# Nanobody swaps against ribosomal protein bL17

The target is large ribosomal subunit protein bL17: MRHRIAHRKLNMPVSHRKALLKSLACSLFINKRIKTSLARAKEAQKIIERIITISKKDDTASRRLAFSYLQSKEAVKALYSEELNPVRERNGGYTRIVKIGPRKGDGAEMAVLELVF

The starting nanobody, numbered sequentially along its chain: QVQLQESGGGLVQAGGSLRLSCAASGYTGIFQYMGWYRQAPGKEREFVAAIYLYGVTDYADSVKGRFTISRDNAKNTVYLQMNSLKPEDTAVYYCAASEYPDEPDAYWGQGTQVTVSS

Structure prediction before any mutation:
């Protein structure tokens, strides 16, 4: 049994939801795939694809705008890296979601959100 | 088994600074979420600051500009630099960490007391 205090939940206000989605976007650009709940994957996908569209131009303004979404220099560096060029060069369809079943604990439906190269 | 241990609390005069640390042991990965919460006597536990794996941060409005959260992934440790402390910052400060940032449950430390005198 884990040593978690199960009845002491994180109290996450609405502002936390924005930070959560930023974190998922950063993780995706750095790791190319992430595992999270299906609900969060769908929410993050919308933001991630907007950020990818912004990144098609590589200029100071686009990098500032991407940083405003991501708040992570490492993630912005990954987004504009040569490794992600094939993703940025696509005409849509930048990501996919694959369902992988419920997680232990709360039973949330889990998914993999990944970049399409 | 995962354990979180806070340190760095104590007594400090208003306007002073403290640096809290929280080290995690018994976890084989890197937490996606680490954060600080606080609870003053007679009040509910409230959010203070959070940091995600790649540097995304969030702060309660009451501490913005005064507190800075950071983490050291190699040590599985989160820090809270508290500057310009006020008597209303007096509370027990708790560290929290979670494997998934959207997971409702978290690992919690036992807390460290911070007391800010006038």
């Amino acid at each position: 049994m884990r040593h978690r205090i199960a009845h002491r939940k994180l109290n996450m206000p609405v502002s936390h939801r924005k930070a959560l989605l930023k974190s998922l976007a950063c993780s995706l650009f750095i790791n190319k795939r992430i595992k999270t709940s299906l609900a969060r994957a769908k929410e993050a996908q919308k933001i991630i694809e907007r950020i990818i569209t912004i990144s098609k131009k590589d200029d100071t303004a686009s990098r500032r705008l991407a940083f405003s979404y991501l708040q992570s220099k490492e993630a912005v560096k990954a987004l504009y890296s040569e490794e992600l060029n094939p993703v940025r060069e696509r005409n849509g369809g930048y990501t996919r979601i694959v369902k992988i079943g419920p997680r232990k604990g709360d039973g949330a439906e889990m998914a993999v959100l990944e970049l399409v190269f | 088994q995962v354990q979180l241990q806070e340190s760095g609390g104590g007594l400090v005069q208003a306007g002073g600074s403290l640096r809290l640390s929280c080290a995690a042991s018994g976890y084989t990965g890197i937490f996606q979420y680490m954060g600080w919460y606080r609870q003053a006597p007679g009040k509910e536990r409230e959010f203070v600051a959070a940091i995600y794996l790649y540097g995304v941060t969030d702060y309660a409005d009451s501490v913005k500009g005064r507190f800075t959260i950071s983490r050291d992934n190699a040590k599985n440790t989160v820090y809270l630099q508290m500057n310009s402390l006020k008597p209303e910052d007096t509370a027990v400060y708790y560290c929290a960490a979670s494997e998934y940032p959207d997971e409702p449950d978290a690992y919690w430390g036992q807390g460290t007391q911070v007391t800010v005198s006038s």

All structures and binding effects described here are computed, not measured.

## The CDR2 tip and CDR3

What does Y54L+Y107I do to the starting design? The binder's Tyr54 rests against the target's Cys26, Ser27, Ile30 and Glu74 and hydrogen-bonds to Asn31 and Ser72, while binder Tyr107 touches target Arg4.

The variant scores far below the start. It has no reliable modelled placement, so neither swap can be singled out.

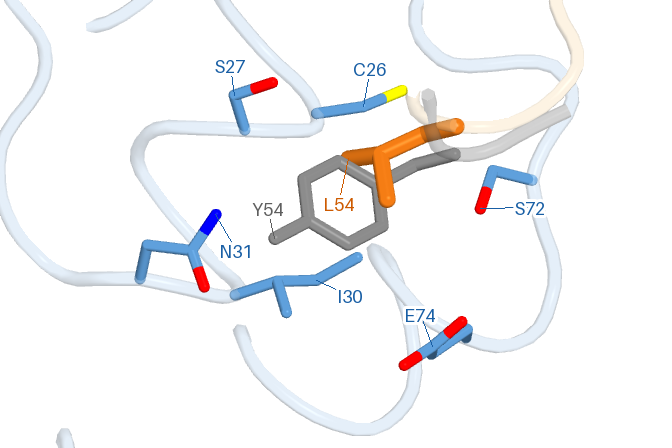
Y54L near target Cys26, Ile30 and Asn31, with the old side chain gray, the new one orange and target residues blue. Each close-up shows one of several predicted models, with close polar atoms joined by dashes; some don't hold up in repeat predictions, and the text doesn't count them.

How does Y54L+D102E compare? Besides replacing Tyr54, it lengthens binder Asp102, which contacts the target's Leu20 and Arg40, hydrogen-bonds to Thr36 and Ser37, and forms a salt bridge with Arg103.

It comes out far behind in the prediction, again with an uncertain pose. Glutamate may overreach a site that fits aspartate, but Y54L could also be responsible.

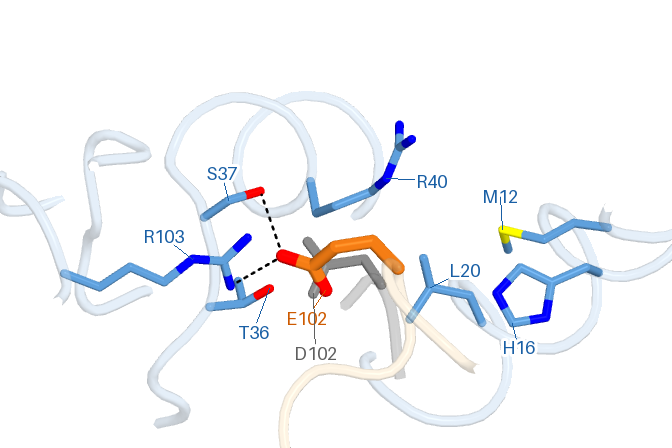
D102E beside target Thr36, Ser37, Arg40 and Arg103.

What happens with A106G, which removes the binder methyl group lying against target Leu10?

This variant scores above the start and becomes the best design so far. Gly106 makes a backbone-to-backbone hydrogen bond with target Arg8, and binder Glu103 reaches target Arg103, although binder Tyr37 leaves Leu10. Glycine's flexibility probably lets the two backbones meet in this pose.

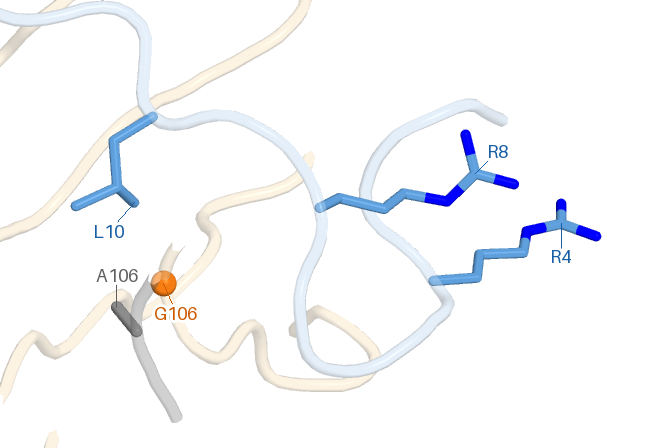
A106G near target Arg4, Arg8 and Leu10.

## CDR1 and CDR2 at the helical face

How does Y33K+Y54D fare? Binder Tyr33 lies against target Leu10 and Met12, and Tyr54 meets target Cys26, Ser27, Ile30 and Asn31.

The pair scores far below the best design so far, and no dependable pose emerges. Putting charges beside largely nonpolar surfaces may be costly, since they must shed water to sit there.

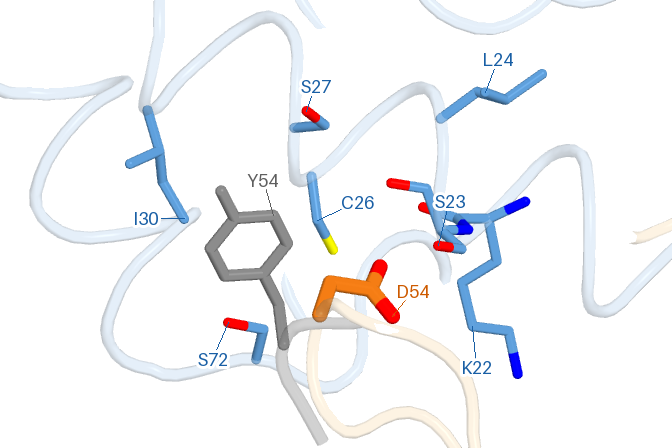
Y54D near target Cys26, Ser27 and Ile30, with the variant laid onto the earlier design's pose.

What about Y52W+Y54V? Binder Tyr52 covers target His16, Ala19, Leu20 and Ser23 and hydrogen-bonds to His16, while Tyr54 sits farther along, around Cys26 and Ile30.

The variant comes out ahead in the prediction, and both swaps are carried forward. Trp52 covers the same four residues, Val54 settles against target Ser23 and Cys26, and binder Tyr33 and Asp58 now supply the hydrogen bonds to His16. A broad ring beside a compact side chain plausibly fits this surface well, though the two contributions are not separated here.

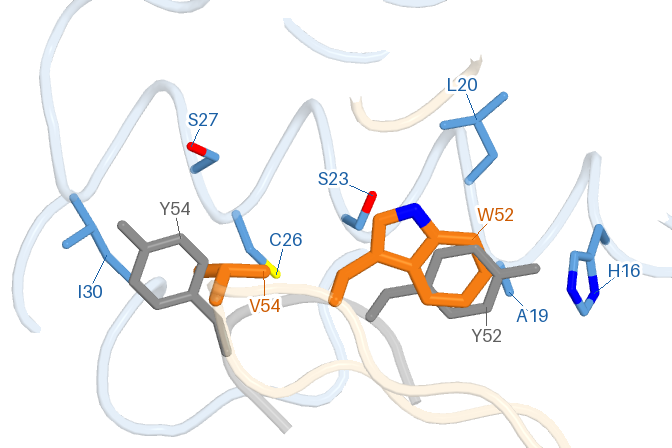
Y52W+Y54V along target His16, Ala19, Leu20, Ser23 and Cys26.

Where does A50Y+W52Y land? Binder Ala50 only grazes target His16, and Trp52 spans the target from His16 to Ser23.

It scores far below the best design so far. Tyr50 meets target Pro13, His16 and Ala19, Tyr52 keeps only Leu20 and Ser23, and binder Tyr33 and Phe47 lose His16. The added ring seems to displace the histidine's established partners.

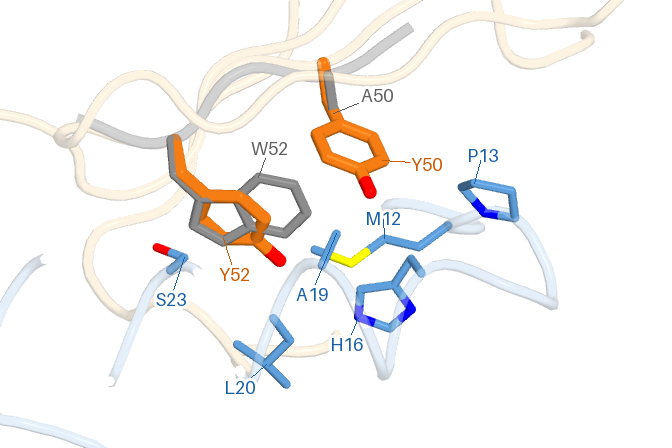
A50Y+W52Y near target Pro13, His16, Ala19 and Leu20.

## CDR3 around the target's Arg103

What follows from E103Q+G106T? Binder Glu103 hydrogen-bonds to target His7 and leans on Arg103, and Gly106 holds its backbone bond to target Arg8.

The prediction is about level, so the swaps are not kept. The pose shifts: Gln103 still touches target Arg103, Thr106 has no lasting partner, and binder Asp58 gains contacts with target Ser15 and His16. These gains may offset the losses near the target's N-terminus.

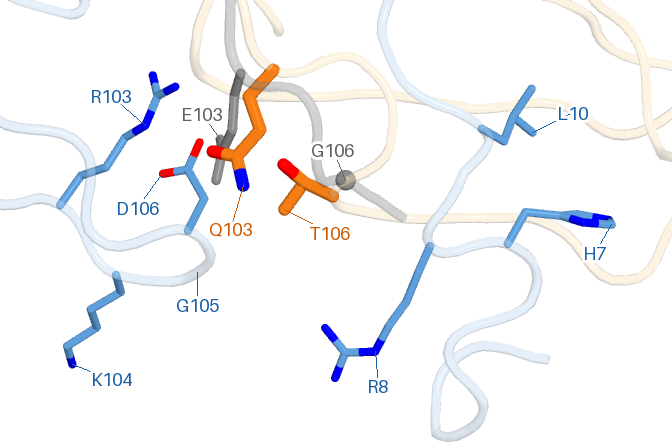
E103Q+G106T near target His7, Arg8 and Arg103.

And D102T+E103R? This replaces two binder acids: Asp102, bonded to target Thr36, Ser37 and Arg103, and Glu103, which touches target His7 and Arg103.

In the prediction it falls far behind. Thr102 still meets target Leu20 and Arg40 but loses the hydrogen bonds and salt bridge, while the new arginine sits close to the target's Arg103. Lost attraction and added repulsion probably both count.

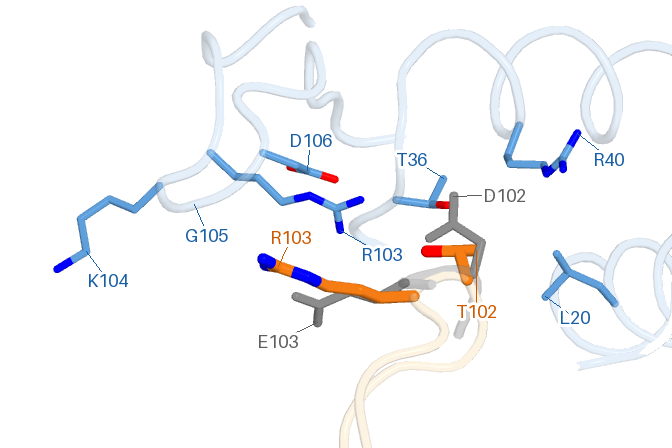
D102T+E103R beside target Thr36, Arg40 and Arg103.

What is the effect of S98D+E103M? Binder Ser98 brushes target Leu10, and Glu103 contacts target His7 and Arg103.

It scores about the same as the best design so far, which stays. In a shifted pose, Asp98 has no stable contact and Met103 just reaches target Leu10. Together with the E103Q variant, this suggests that binder position 103 need not be acidic.

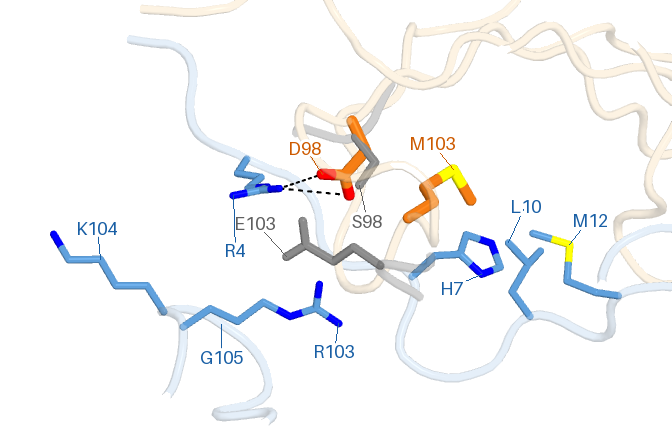
S98D+E103M near target His7, Leu10 and Arg103.

## Aromatic positions and their neighbours

What does V54Y do, putting the original tyrosine where binder Val54 touches target Ser23 and Cys26?

It scores below the best design so far. Tyr54 recovers all its starting contacts, including hydrogen bonds to target Asn31 and Ser72, but binder Asp58 loses target Ala19 and binder Tyr100 loses target Arg103. The larger ring may seat the rest of the binder less well. Beside Trp52, the prediction prefers valine despite its smaller footprint.

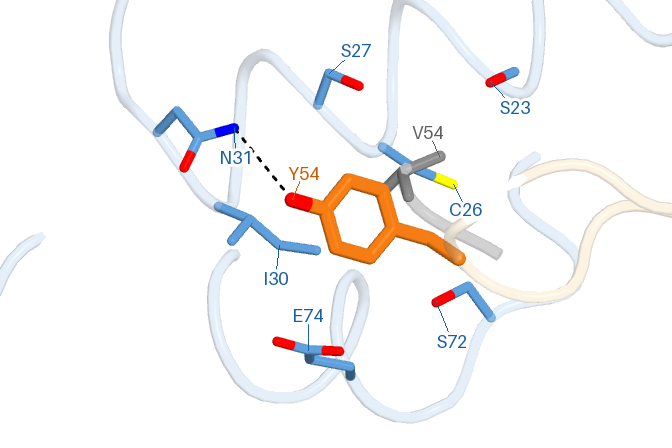
V54Y near target Cys26, Ile30, Asn31 and Ser72.

How does Y33G+G106L turn out? Binder Tyr33 contacts target Leu10 and Met12 and hydrogen-bonds to His16, while Gly106 pairs with the backbone of target Arg8.

The variant comes out far behind in the prediction, with no trustworthy pose. Removing the ring may leave His16 poorly supported, though leucine could also crowd the target's backbone.

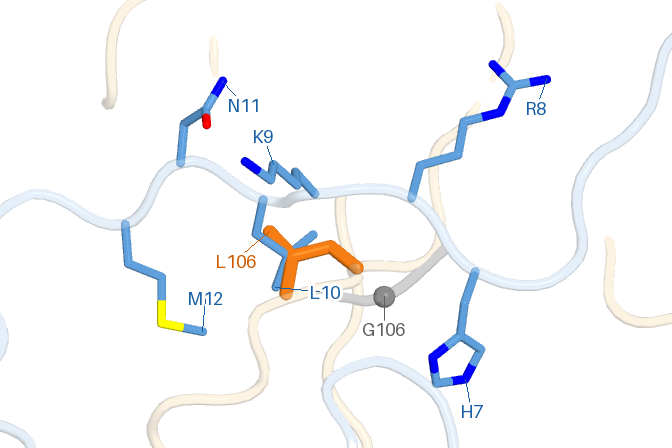
G106L near target Arg8, Lys9 and Leu10, with the variant laid onto the earlier design's pose.

What comes of W52D+D58N+S98R+D102E? On the binder, Trp52 covers target His16 to Ser23, Asp58 bonds to His16, Ser98 skims Leu10, and Asp102 bonds to Thr36, Ser37 and Arg103.

This combination scores far below the best design so far. The binder moves, with Asp52 bonding to target Ser23, Asn58 touching Pro13 and Arg98 touching Met12. Glu102 forms salt bridges with target Arg40 and Arg103 but lacks the bonds to Thr36 and Ser37. Those bridges apparently cannot repay the losses, including the contacts around His16.

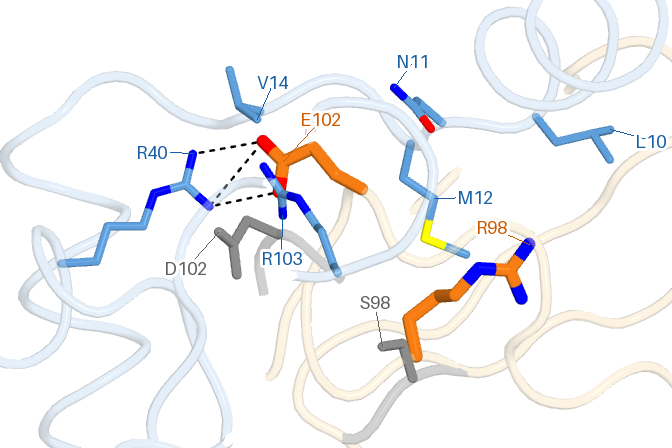
S98R+D102E near target Met12, Arg40 and Arg103, with the old binder laid onto the new pose.

What about Y33S+W52Y+D105V+Y107D? Binder Tyr33 and Trp52 both contact target His16, Asp105 lies along target His7, Arg8 and Lys9, and Tyr107 touches Ala6 and bonds to His7.

Here the prediction puts the variant far behind and cannot place it reliably. Shrinking both side chains beside His16 is a possible cause, but the four swaps cannot be disentangled.

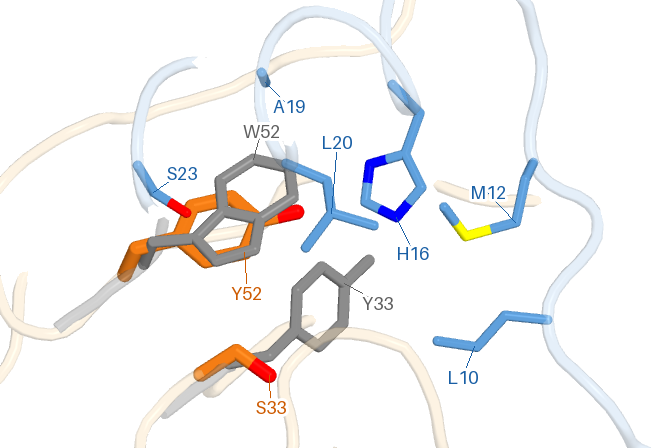
Y33S+W52Y near target Met12, His16, Ala19 and Leu20.

How does Y33K+P101D+P104T+G106S compare? Binder Tyr33 bonds to target His16, Pro101 touches target Leu24, Pro104 meets target Asp106 and the backbone of Leu10, and Gly106 bonds to target Arg8.

It scores far below the best design so far. In the altered pose, Asp101 gains hydrogen bonds to target Ser23 and Thr36, but Lys33 and Thr104 make only glancing contacts and Ser106 has no steady one. Binder Asp102 loses Leu20 and its bonds to Thr36 and the Ser37 backbone, so the new bonds probably come at the expense of more useful ones.

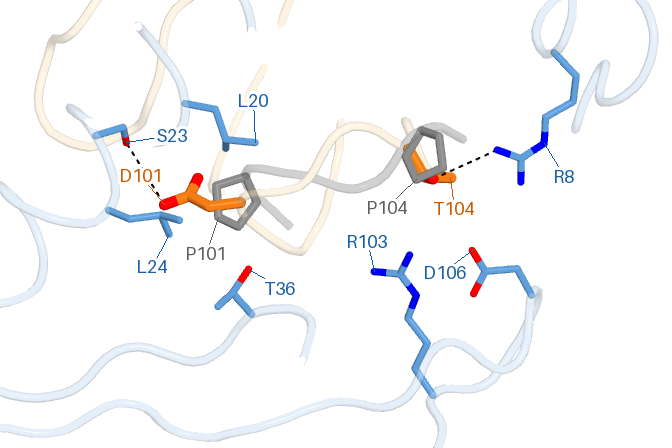
P101D+P104T near target Ser23, Leu24, Thr36 and Asp106.

What happens with Y100F+P104F+D105N+G106S? Binder Tyr100 rests on target Arg103 and Met110. Binder Pro104, Asp105 and Gly106 line the target from His7 to Leu10, with Pro104 also touching target Asp106.

The variant comes out ahead in the prediction and becomes the best design so far. As the pose shifts, Phe100 adds target Lys35, Phe104 lies against Met12 and His16, and binder Asp58 gains Ser15 and the His16 backbone. Asn105 and Ser106 have no persistent partners. Aromatic packing near His16 may outweigh the lost N-terminal contacts, although no single swap can take the credit.

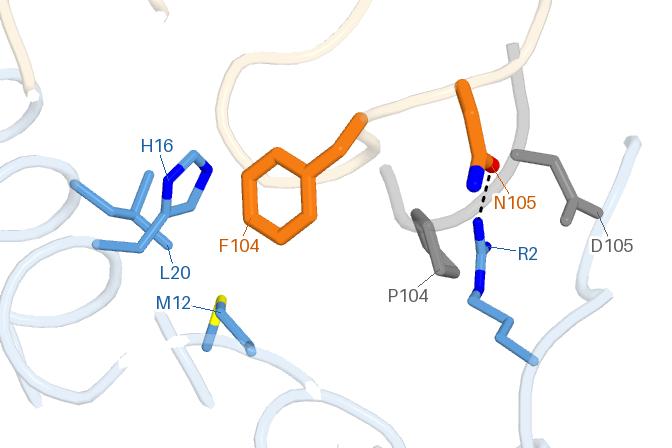
P104F+D105N near target Met12, His16 and Leu20, with the old binder laid onto the new pose.

## The edges of CDR2 and position 100

What does V54I do, adding one carbon where binder Val54 meets target Ser23 and Cys26?

It scores far below the best design so far. Ile54 keeps both contacts and adds target Ser27 and Ile30, so the contacts do not explain the drop.

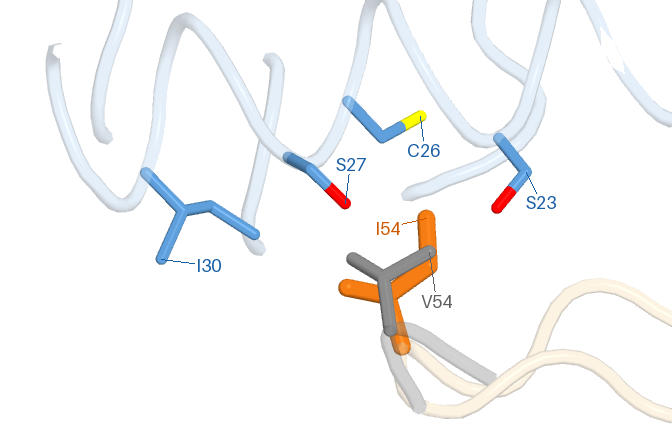
V54I beside target Ser23, Cys26, Ser27 and Ile30.

And D58E? Binder Asp58 touches target Ala19 and hydrogen-bonds to Ser15 and to both the side chain and backbone of His16.

The swap comes out far behind in the prediction. Glu58 keeps the Ser15 bond but loses Ala19 and the bonds to His16, even as binder Glu103 gains a salt bridge with target Arg103. The charge is unchanged, so the longer side chain probably misplaces the carboxylate.

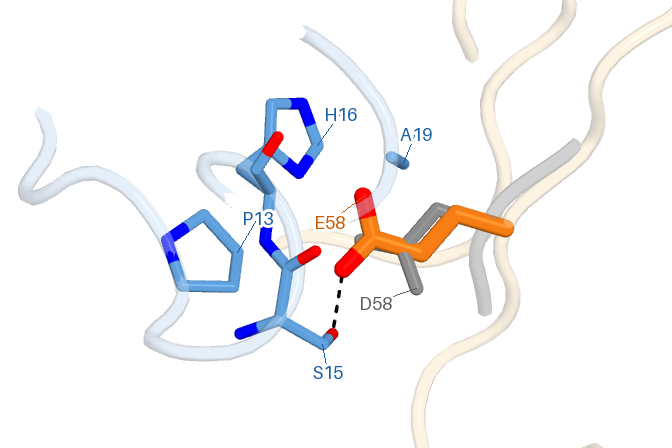
D58E near target Ser15, His16 and Ala19.

How does V54I+F100Y fare? Binder Val54 touches target Ser23 and Cys26, and Phe100 lies on target Lys35, Arg103 and Met110.

The pair scores about level with the best design so far and is not adopted. Ile54 again adds target Ser27 and Ile30, and Tyr100 keeps the phenylalanine's partners. The contacts do not show why V54I costs so much alone yet is tolerated here, so its effect seems to depend on context.

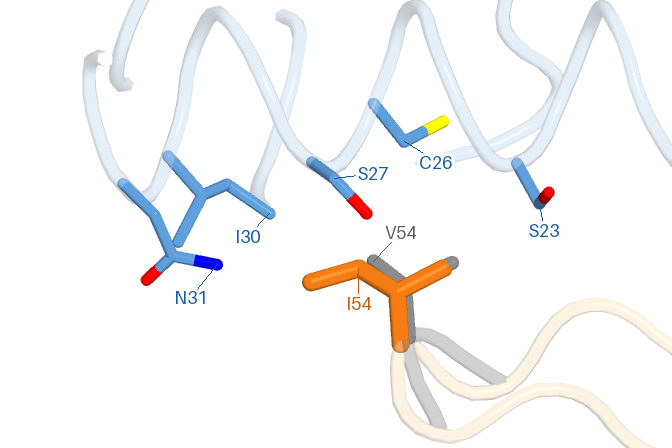
V54I near target Ser23, Cys26, Ser27 and Ile30.

## The whole interface

The best design overall carries Y52W+Y54V+Y100F+P104F+D105N+A106S. It scores far above the start, with a confidently predicted interface.

Its sequence is: QVQLQESGGGLVQAGGSLRLSCAASGYTGIFQYMGWYRQAPGKEREFVAAIWLVGVTDYADSVKGRFTISRDNAKNTVYLQMNSLKPEDTAVYYCAASEFPDEFNSYWGQGTQVTVSS

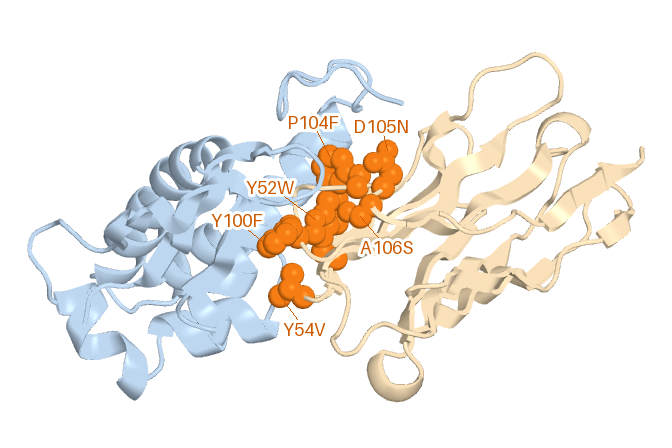
The whole final complex, with the target pale blue, the binder pale orange and side chains that differ from the start as orange spheres.

The predictions favor a binder that surrounds the target's His16 with aromatic rings, here Tyr33, Phe47, Trp52 and Phe104, and bonds to it through Tyr33 and the short acid Asp58. Farther along the helical face, they favor compact valine at binder position 54, with Val56 and Pro101 adding contacts. At the neighbouring patch, they favor an aromatic at binder position 100 and Asp102 bonded to target Thr36, Ser37 and Arg103. Binder positions 103, 105 and 106 appear more adaptable, and contacts with the target's N-terminus seem dispensable.

The predictions argue against lengthening binder Asp58 and make enlarging Val54 a risk. Replacing Tyr33 or Asp102, shrinking Trp52, adding bulk at position 50 and placing a positive charge beside target Arg103 also look unfavorable, though these appear only in combination with other swaps. Extra contacts alone are a poor guide to predicted binding, especially when they disturb those around His16 or the binder's Asp102.